Editing a minibinder against a DUF4326 domain-containing protein

A phenylalanine sits in a loop of the target, a DUF4326 domain-containing protein, offering a greasy ring in a site rich in lysine, arginine and tyrosine. An 86-residue minibinder meets this site mainly with its second and fourth helices and the loop after helix 2.

Target sequence: MFFEYNDENIYPIVVNKYKEPYDVYIGRGSKWGNPFTHIKNRDTKAEFIVNTREESISKYREWIFNKIENGEITIDELLELSGKKLGCFCKPKSCHGDVLVEIVSALLDELSNNN

Starting binder: NLSEKEIKEIEKLLDENLPGTEDISEDELYDILEEIEQEVPPTNSIEELIKFFAKQFKKYKDKDPRLAFGYKLEYEDFKEMKKKLQ

Structure prediction before any mutation:
């Protein structure tokens, strides 16, 4: 059992910022914010309106991958999320933070090469 | 844009009691926060977020204490986050 290494977790996690301490805010108003909303409010400042939470997350995935591919979000910026508690109020519901965790975790696994 | 004087006056209001918000449930709170998120502009600045939440608090304090409560919580949270970054 290697419990000592569990204190050195390199993977990000999403937390509800009103239930737990967090390190990085990922909601709207930050560079990590999801521009897609499934909440049909005429006064929304979100760039795009979609039909469901699932669609919002799917569209965010496409959007963030394009930004990474285009260099608008760098590998170094993604690595800044390593080991961080990513704060929003979404949990326990799924949200765009789950996409960020997936991307950064995959990047960290790739960099470790044959973990 | 808010003047320095206006910011000080809003911060004074944030310290006052907000009647009618003592029994907001957790489910109601998340509904409030979800509604608030719709109005958040893309600023990429924690300082601008703090100012935005203070302004919205003043806007709703006497109109909708539920929303005002949510804006106050966001204001307080980002003020604390800013202190951690310093």
């Amino acid at each position: 059992m290697f419990f000592e290494y569990n204190d050195e977790n390199i993977y990000p996690i999403v937390v509800n910022k009103y239930k737990e301490p967090y390190d990085v805010y990922i909601g709207r108003g930050s560079k990590w914010g999801n521009p897609f909303t499934h909440i049909k409010n005429r006064d929304t400042k979100a760039e795009f309106i979609v039909n469901t939470r699932e669609e919002s997350i799917s569209k965010y995935r496409e959007w963030i991958f394009n930004k990474i591919e285009n260099g608008e979000i760098t590998i170094d910026e993604l690595l800044e999320l390593s080991g961080k508690k990513l704060g929003c109020f979404c949990k326990p519901k799924s949200c765009h933070g789950d996409v960020l965790v997936e991307i950064v975790s995959a990047l960290l696994d790739e960099l470790s090469n044959n973990n | 844009n808010l003047s320095e004087k206006e910011i000080k006056e809003i911060e004074k209001l944030l310290d006052e009691n907000l009647p009618g918000t003592e029994d907001i449930s957790e489910d109601e709170l998340y509904d409030i926060l979800e509604e608030i998120e719709q109005e958040v502009p893309p600023t990429n600045s924690i300082e601008e977020l703090i100012k935005f939440f203070a302004k919205q608090f003043k806007k709703y304090k006497d109109k909708d204490p539920r929303l005002a409560f949510g804006y106050k919580l966001e204001y307080e949270d980002f003020k604390e986050m800013k202190k951690k970054l310093q």

Every structure and outcome here is a computer prediction, not a measurement. Each trial edits the best design so far, called the incumbent, and is compared with it. Residues belong to the binder unless marked as the target's.

Problem 1: What happens with Glu39Asp at the end of helix 2 and Asn44Ser in the following loop?

Solution: Computed binding goes up, and both edits are kept. Glu39 only grazes target Lys45, and Asp39 lies just as loosely by target Asp43, Thr44 and Lys45. Asn44 hydrogen-bonds to the target backbone at Gly29 and Lys31, whereas Ser44 has no lasting partner. These contacts do not explain the gain.

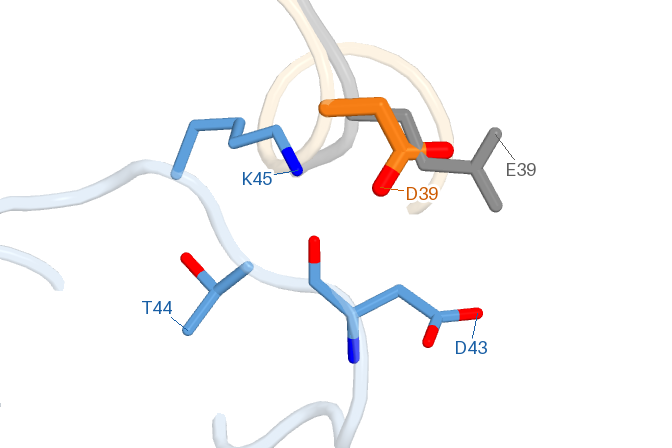
Glu39Asp, with the old side chain gray, the new one orange, and target Asp43, Thr44 and Lys45 blue. Dashes in these pictures mark polar contacts in a single prediction; the description keeps to bonds found in a majority of the models.

Problem 2: How does the design fare with Glu37Trp in helix 2 and Phe78Ser in helix 4?

Solution: The predicted loss is large, so the incumbent stays. Glu37 rests against target Arg28 and Phe89, and Phe78 against target Tyr25, but the variant cannot be placed reliably. Crowding by tryptophan or the loss of an aromatic contact could be responsible.

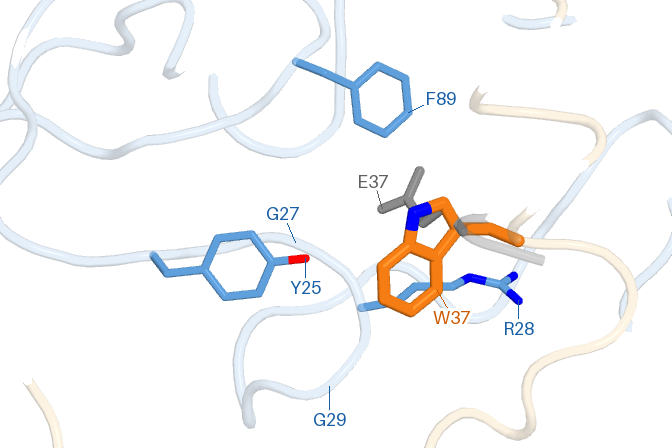
Glu37Trp among target Tyr25, Arg28, Gly29 and Phe89.

Problem 3: What does Pro41Glu do in the loop?

Solution: It is predicted to weaken binding and is dropped. Neither side chain makes much contact, but nearby Thr43 loses its hydrogen bonds to target Gly29, and Tyr30 leaves target Phe89. Proline restricts the backbone, so it may help by holding the loop in shape.

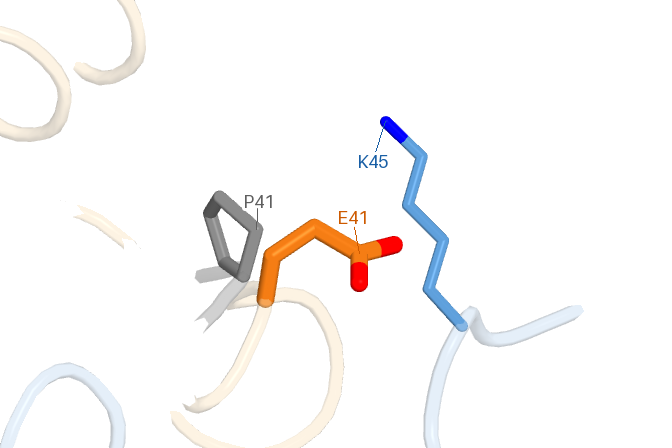
Pro41Glu near target Lys45.

Problem 4: What follows from Glu74Lys in helix 4?

Solution: Computed binding goes down, and the incumbent holds. Glu74 forms a salt bridge with target Lys17 and a hydrogen bond with target Tyr18. Lys74 makes neither, merely brushing target Tyr18 and Phe89. A positive side chain is probably a poor neighbour for the target's lysine.

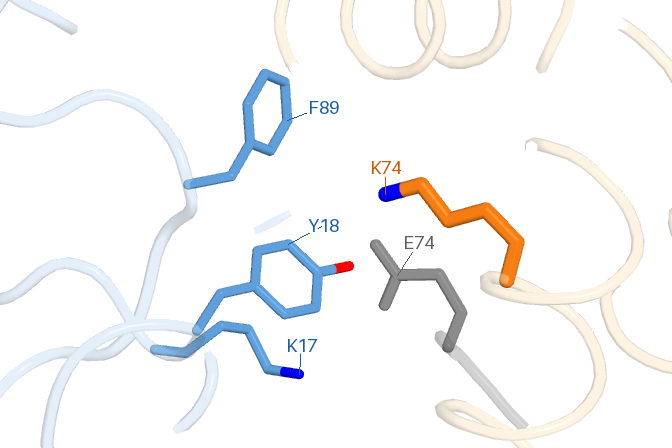
Glu74Lys with target Lys17, Tyr18 and Phe89.

Problem 5: What about Gln38Glu in helix 2 together with Val40Met in the loop?

Solution: The variant is less likely to bind, by the model, and is set aside. Glu38 retains hydrogen bonds to target Thr37, Thr44 and Lys45 and adds a salt bridge to target Arg28. Met40, however, only skims that arginine where valine packs against it, and the loop's bonding to target Gly29 shifts from Thr43 to its neighbours. The disturbed loop may outweigh the new charge pair, though the edits are not tested separately.

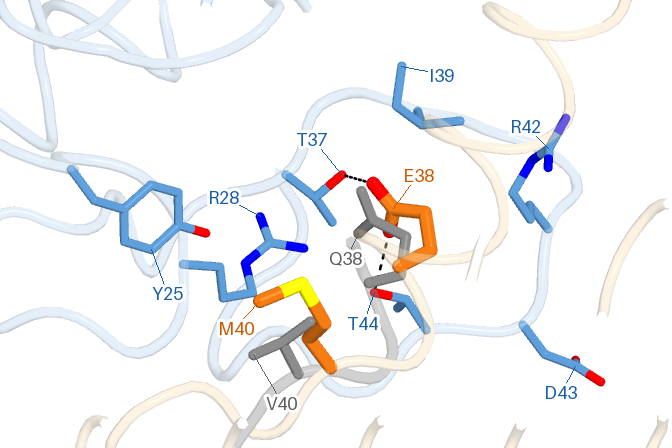
Gln38Glu and Val40Met with target residues including Arg28, Thr37 and Thr44.

Problem 6: What comes of pairing Val40Gln with Asp77Met in helix 4?

Solution: Computed binding falls sharply, and neither edit is kept. In the incumbent, Val40 leans on target Arg28, while Asp77 pairs with the charge of target Lys17 and hydrogen-bonds to target Tyr22. Methionine cannot replace those polar links, but with no trustworthy arrangement for the variant, the cause stays uncertain.

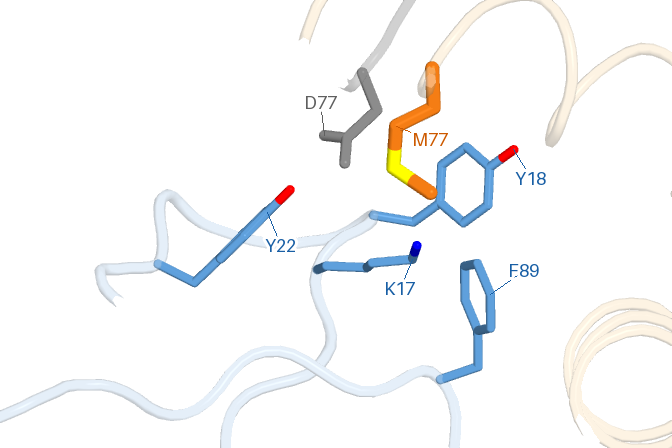
Asp77Met beside target Lys17, Tyr18, Tyr22 and Phe89.

Problem 7: How does the loop edit Thr43Asn compare?

Solution: It brings a predicted gain and joins the incumbent. Asn43 keeps threonine's backbone hydrogen bond to target Gly29 but gives up a second bond to that residue. Ser44 now bonds to the same glycine, backbone to backbone, and Asp77 settles against target Lys17. Asparagine tolerates turn shapes that branched threonine resists, which may help the two backbones align.

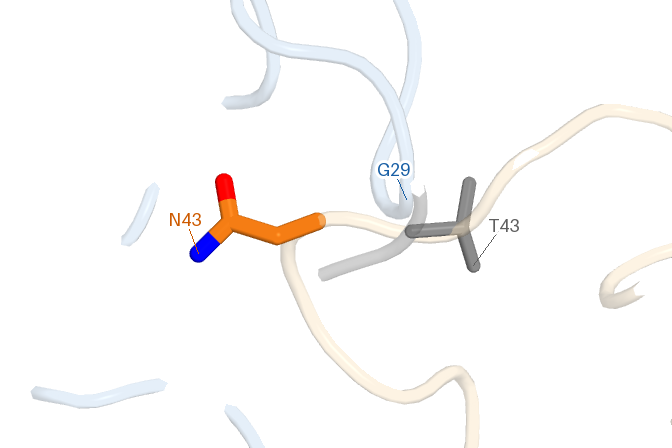
Thr43Asn next to target Gly29.

Problem 8: What is the effect of Leu33Phe and Glu35Asn, both in helix 2?

Solution: The pair is predicted to strengthen binding greatly, and both are carried forward. Like leucine, Phe33 lies against target Tyr18 and Phe89, but it offers those rings a broader, aromatic face. Glu35 hardly reaches target Asn41, whereas Asn35 hydrogen-bonds to target Arg42 through both backbone and side chain. Tyr30 also switches its hydrogen bond from target Asn16 to target Arg53 and gains packing against target Cys90 and Lys93. Either edit, or both, could supply the benefit.

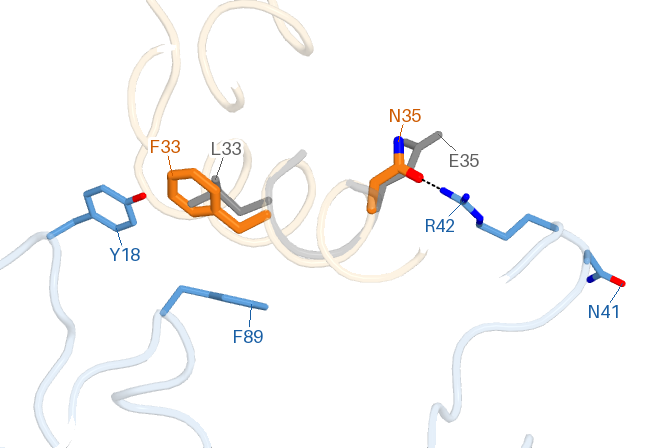
Leu33Phe and Glu35Asn with target Tyr18, Asn41, Arg42 and Phe89.

Problem 9: What happens when helix 2 takes Glu37Ala?

Solution: Computed binding is about unchanged, and the incumbent keeps Glu37. Alanine gives up the salt bridge and packing with target Arg28, but bonds to it through the backbone and still touches target Phe89. This salt bridge therefore appears dispensable.

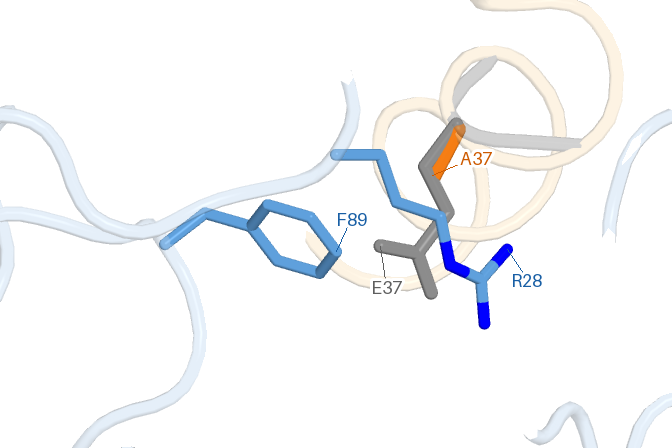
Glu37Ala with target Arg28 and Phe89.

Problem 10: How does Val40Leu fare in the loop?

Solution: A large predicted loss rules it out. Both side chains rest on target Arg28, but with leucine, Glu37 loses its salt bridge to that arginine and Leu73 parts from target Tyr18. Since Glu37Ala sheds the same bridge harmlessly, a likelier explanation is that the longer side chain shifts how the binder sits.

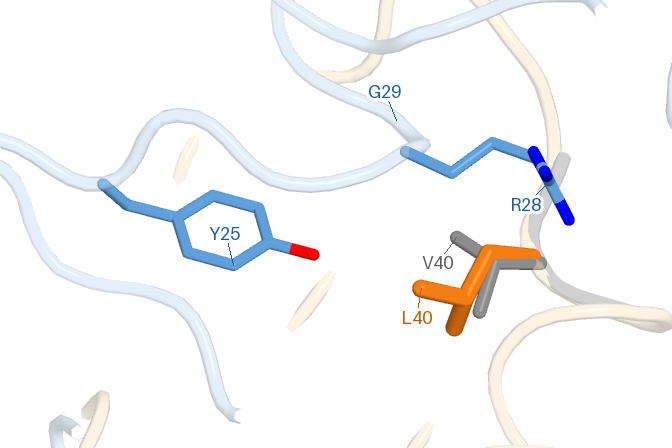
Val40Leu beside target Tyr25, Arg28 and Gly29.

Problem 11: What do Glu26Asn in helix 2 and Glu74Asp in helix 4 do together?

Solution: By the model, the design becomes much less likely to bind, so the incumbent stands. Neutral Asn26 loses glutamate's salt bridge to target Lys19. Asp74 preserves the links to target Lys17 and Tyr18, although Leu73 slips off that tyrosine. The missing charge, the shorter reach of aspartate, or both may be the cost.

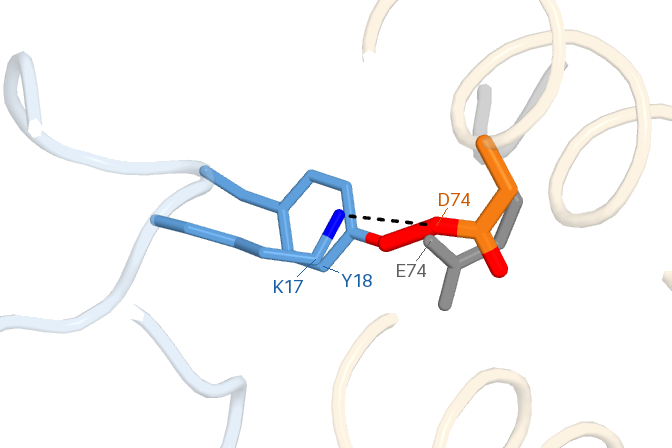
Glu74Asp with target Lys17 and Tyr18.

Problem 12: What results from Tyr30Glu in helix 2 plus Val40Arg?

Solution: Computed binding drops steeply, and the pair is discarded. No dependable structure of the complex emerges, so only the old contacts offer clues. Glutamate removes a ring that lies against target Phe89, Cys90 and Lys93, while Arg40 would bring bulk and like charge next to target Arg28. Either could hurt.

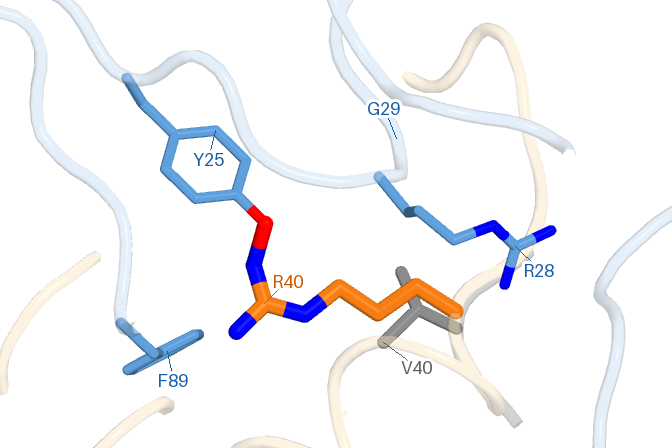
Val40Arg among target Tyr25, Arg28, Gly29 and Phe89.

Problem 13: How does the design respond to Glu74Tyr?

Solution: The edit is predicted to weaken binding and is not adopted. Tyr74 lies against target Lys17 but loses the salt bridge to it and the hydrogen bond to target Tyr18. Glu34 also loses its pairing with target Arg53. Together with Glu74Lys, this suggests that position 74 prefers an acid.

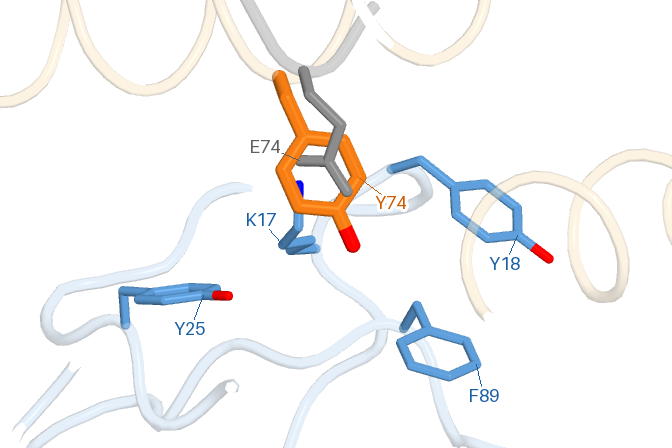
Glu74Tyr with target Lys17, Tyr18, Tyr25 and Phe89.

Problem 14: What about Glu26Asp combined with Leu73Tyr in helix 4?

Solution: The result is a predicted loss, leaving the incumbent in place. Asp26 maintains the salt bridge to target Lys19. Tyr73 keeps leucine's contact with target Tyr18, reaches target Phe89 and hydrogen-bonds to the backbone of target Lys17. Yet Tyr30 and Glu34 both come away from that phenylalanine, so the new ring may gain its contacts at their expense.

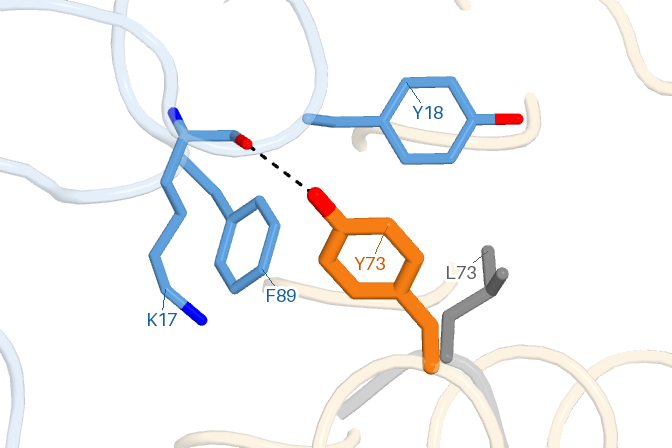
Leu73Tyr near target Lys17, Tyr18 and Phe89.

Problem 15: What does Leu73Val do on its own?

Solution: Computed binding goes far down, and leucine stays. Valine still touches target Tyr18, while Glu37 trades its salt bridge with target Arg28 for a bond to that residue's backbone. These changes hardly explain so large a drop. Valine's shorter reach and poorer fit to helices may contribute.

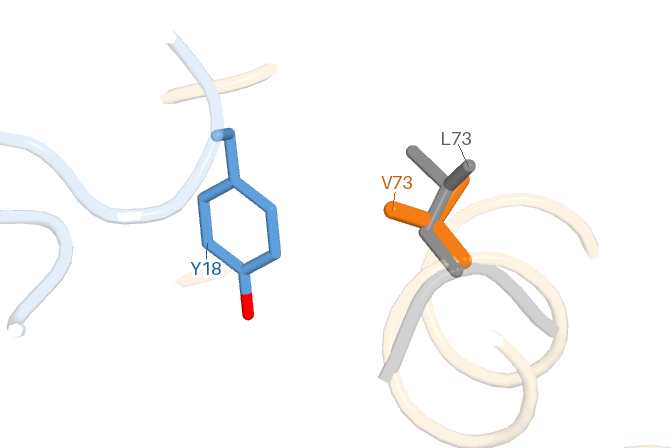
Leu73Val beside target Tyr18.

Problem 16: What happens with Val40Met and Ser44Met in the loop?

Solution: They are predicted to weaken binding markedly, and neither is retained. Met40 still meets target Arg28, and Met44 keeps the backbone bond to target Gly29. Farther away, Tyr30 loses target Arg53 and Lys93, and Glu37 loses its salt bridge. Added bulk may shift the binder, consistent with the predicted loss in every variant that enlarges Val40.

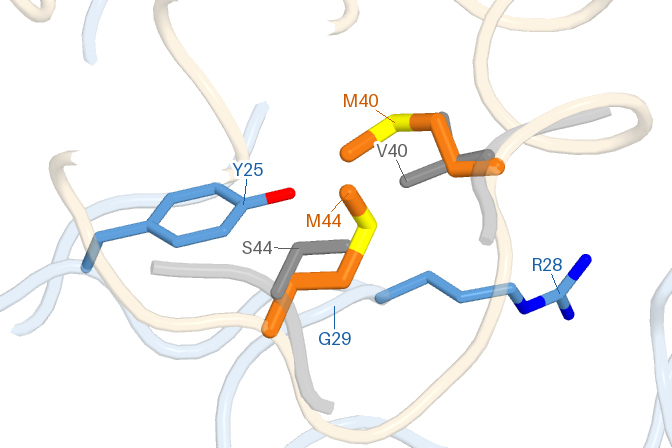
Val40Met and Ser44Met with target Tyr25, Arg28 and Gly29.

The best design overall comes from trial 8. It carries Leu33Phe, Glu35Asn, Glu39Asp, Thr43Asn and Asn44Ser, with a confidently modelled interface and computed binding far above that of the start.

Final binder: NLSEKEIKEIEKLLDENLPGTEDISEDELYDIFENIEQDVPPNSSIEELIKFFAKQFKKYKDKDPRLAFGYKLEYEDFKEMKKKLQ

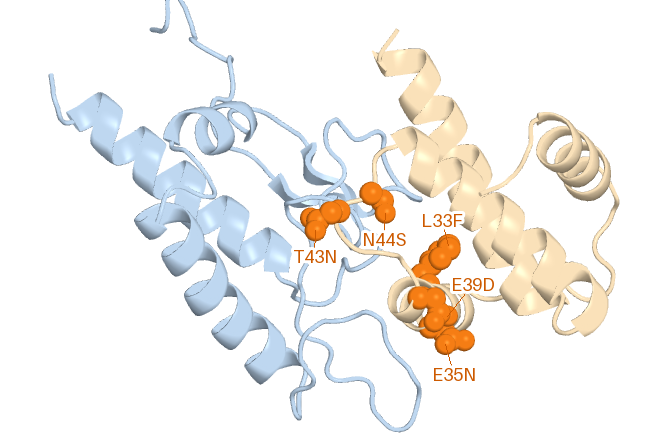
The final complex, with the target pale blue, the binder pale orange and side chains that differ from the start as orange spheres.

The predictions favor a binder that covers the target's rings with aromatic and nonpolar side chains. Tyr30 and Phe33 meet target Phe89, Phe33 and Leu73 meet target Tyr18, Leu49 and Phe78 meet target Tyr25, and Met81 meets target Tyr22. Around them, acids answer positive charges: Glu74 and Asp77 at target Lys17, Glu26 at target Lys19, Glu34 at target Arg53 and Asp39 at target Arg42. The amides Asn35 and Gln38 add hydrogen bonds, while the backbone of Asn43 and Ser44 holds target Gly29.

Single edits give the clearest evidence, favoring compact valine at 40, proline at 41, asparagine at 43, leucine at 73 and glutamate at 74, while position 37 accepts alanine. The predictions argue against enlarging Val40, shortening Leu73, replacing the loop's proline with glutamate or removing the acid at 74. Less directly, from paired edits, they also discourage stripping the rings from 30 and 78 or the charges from 26 and 77.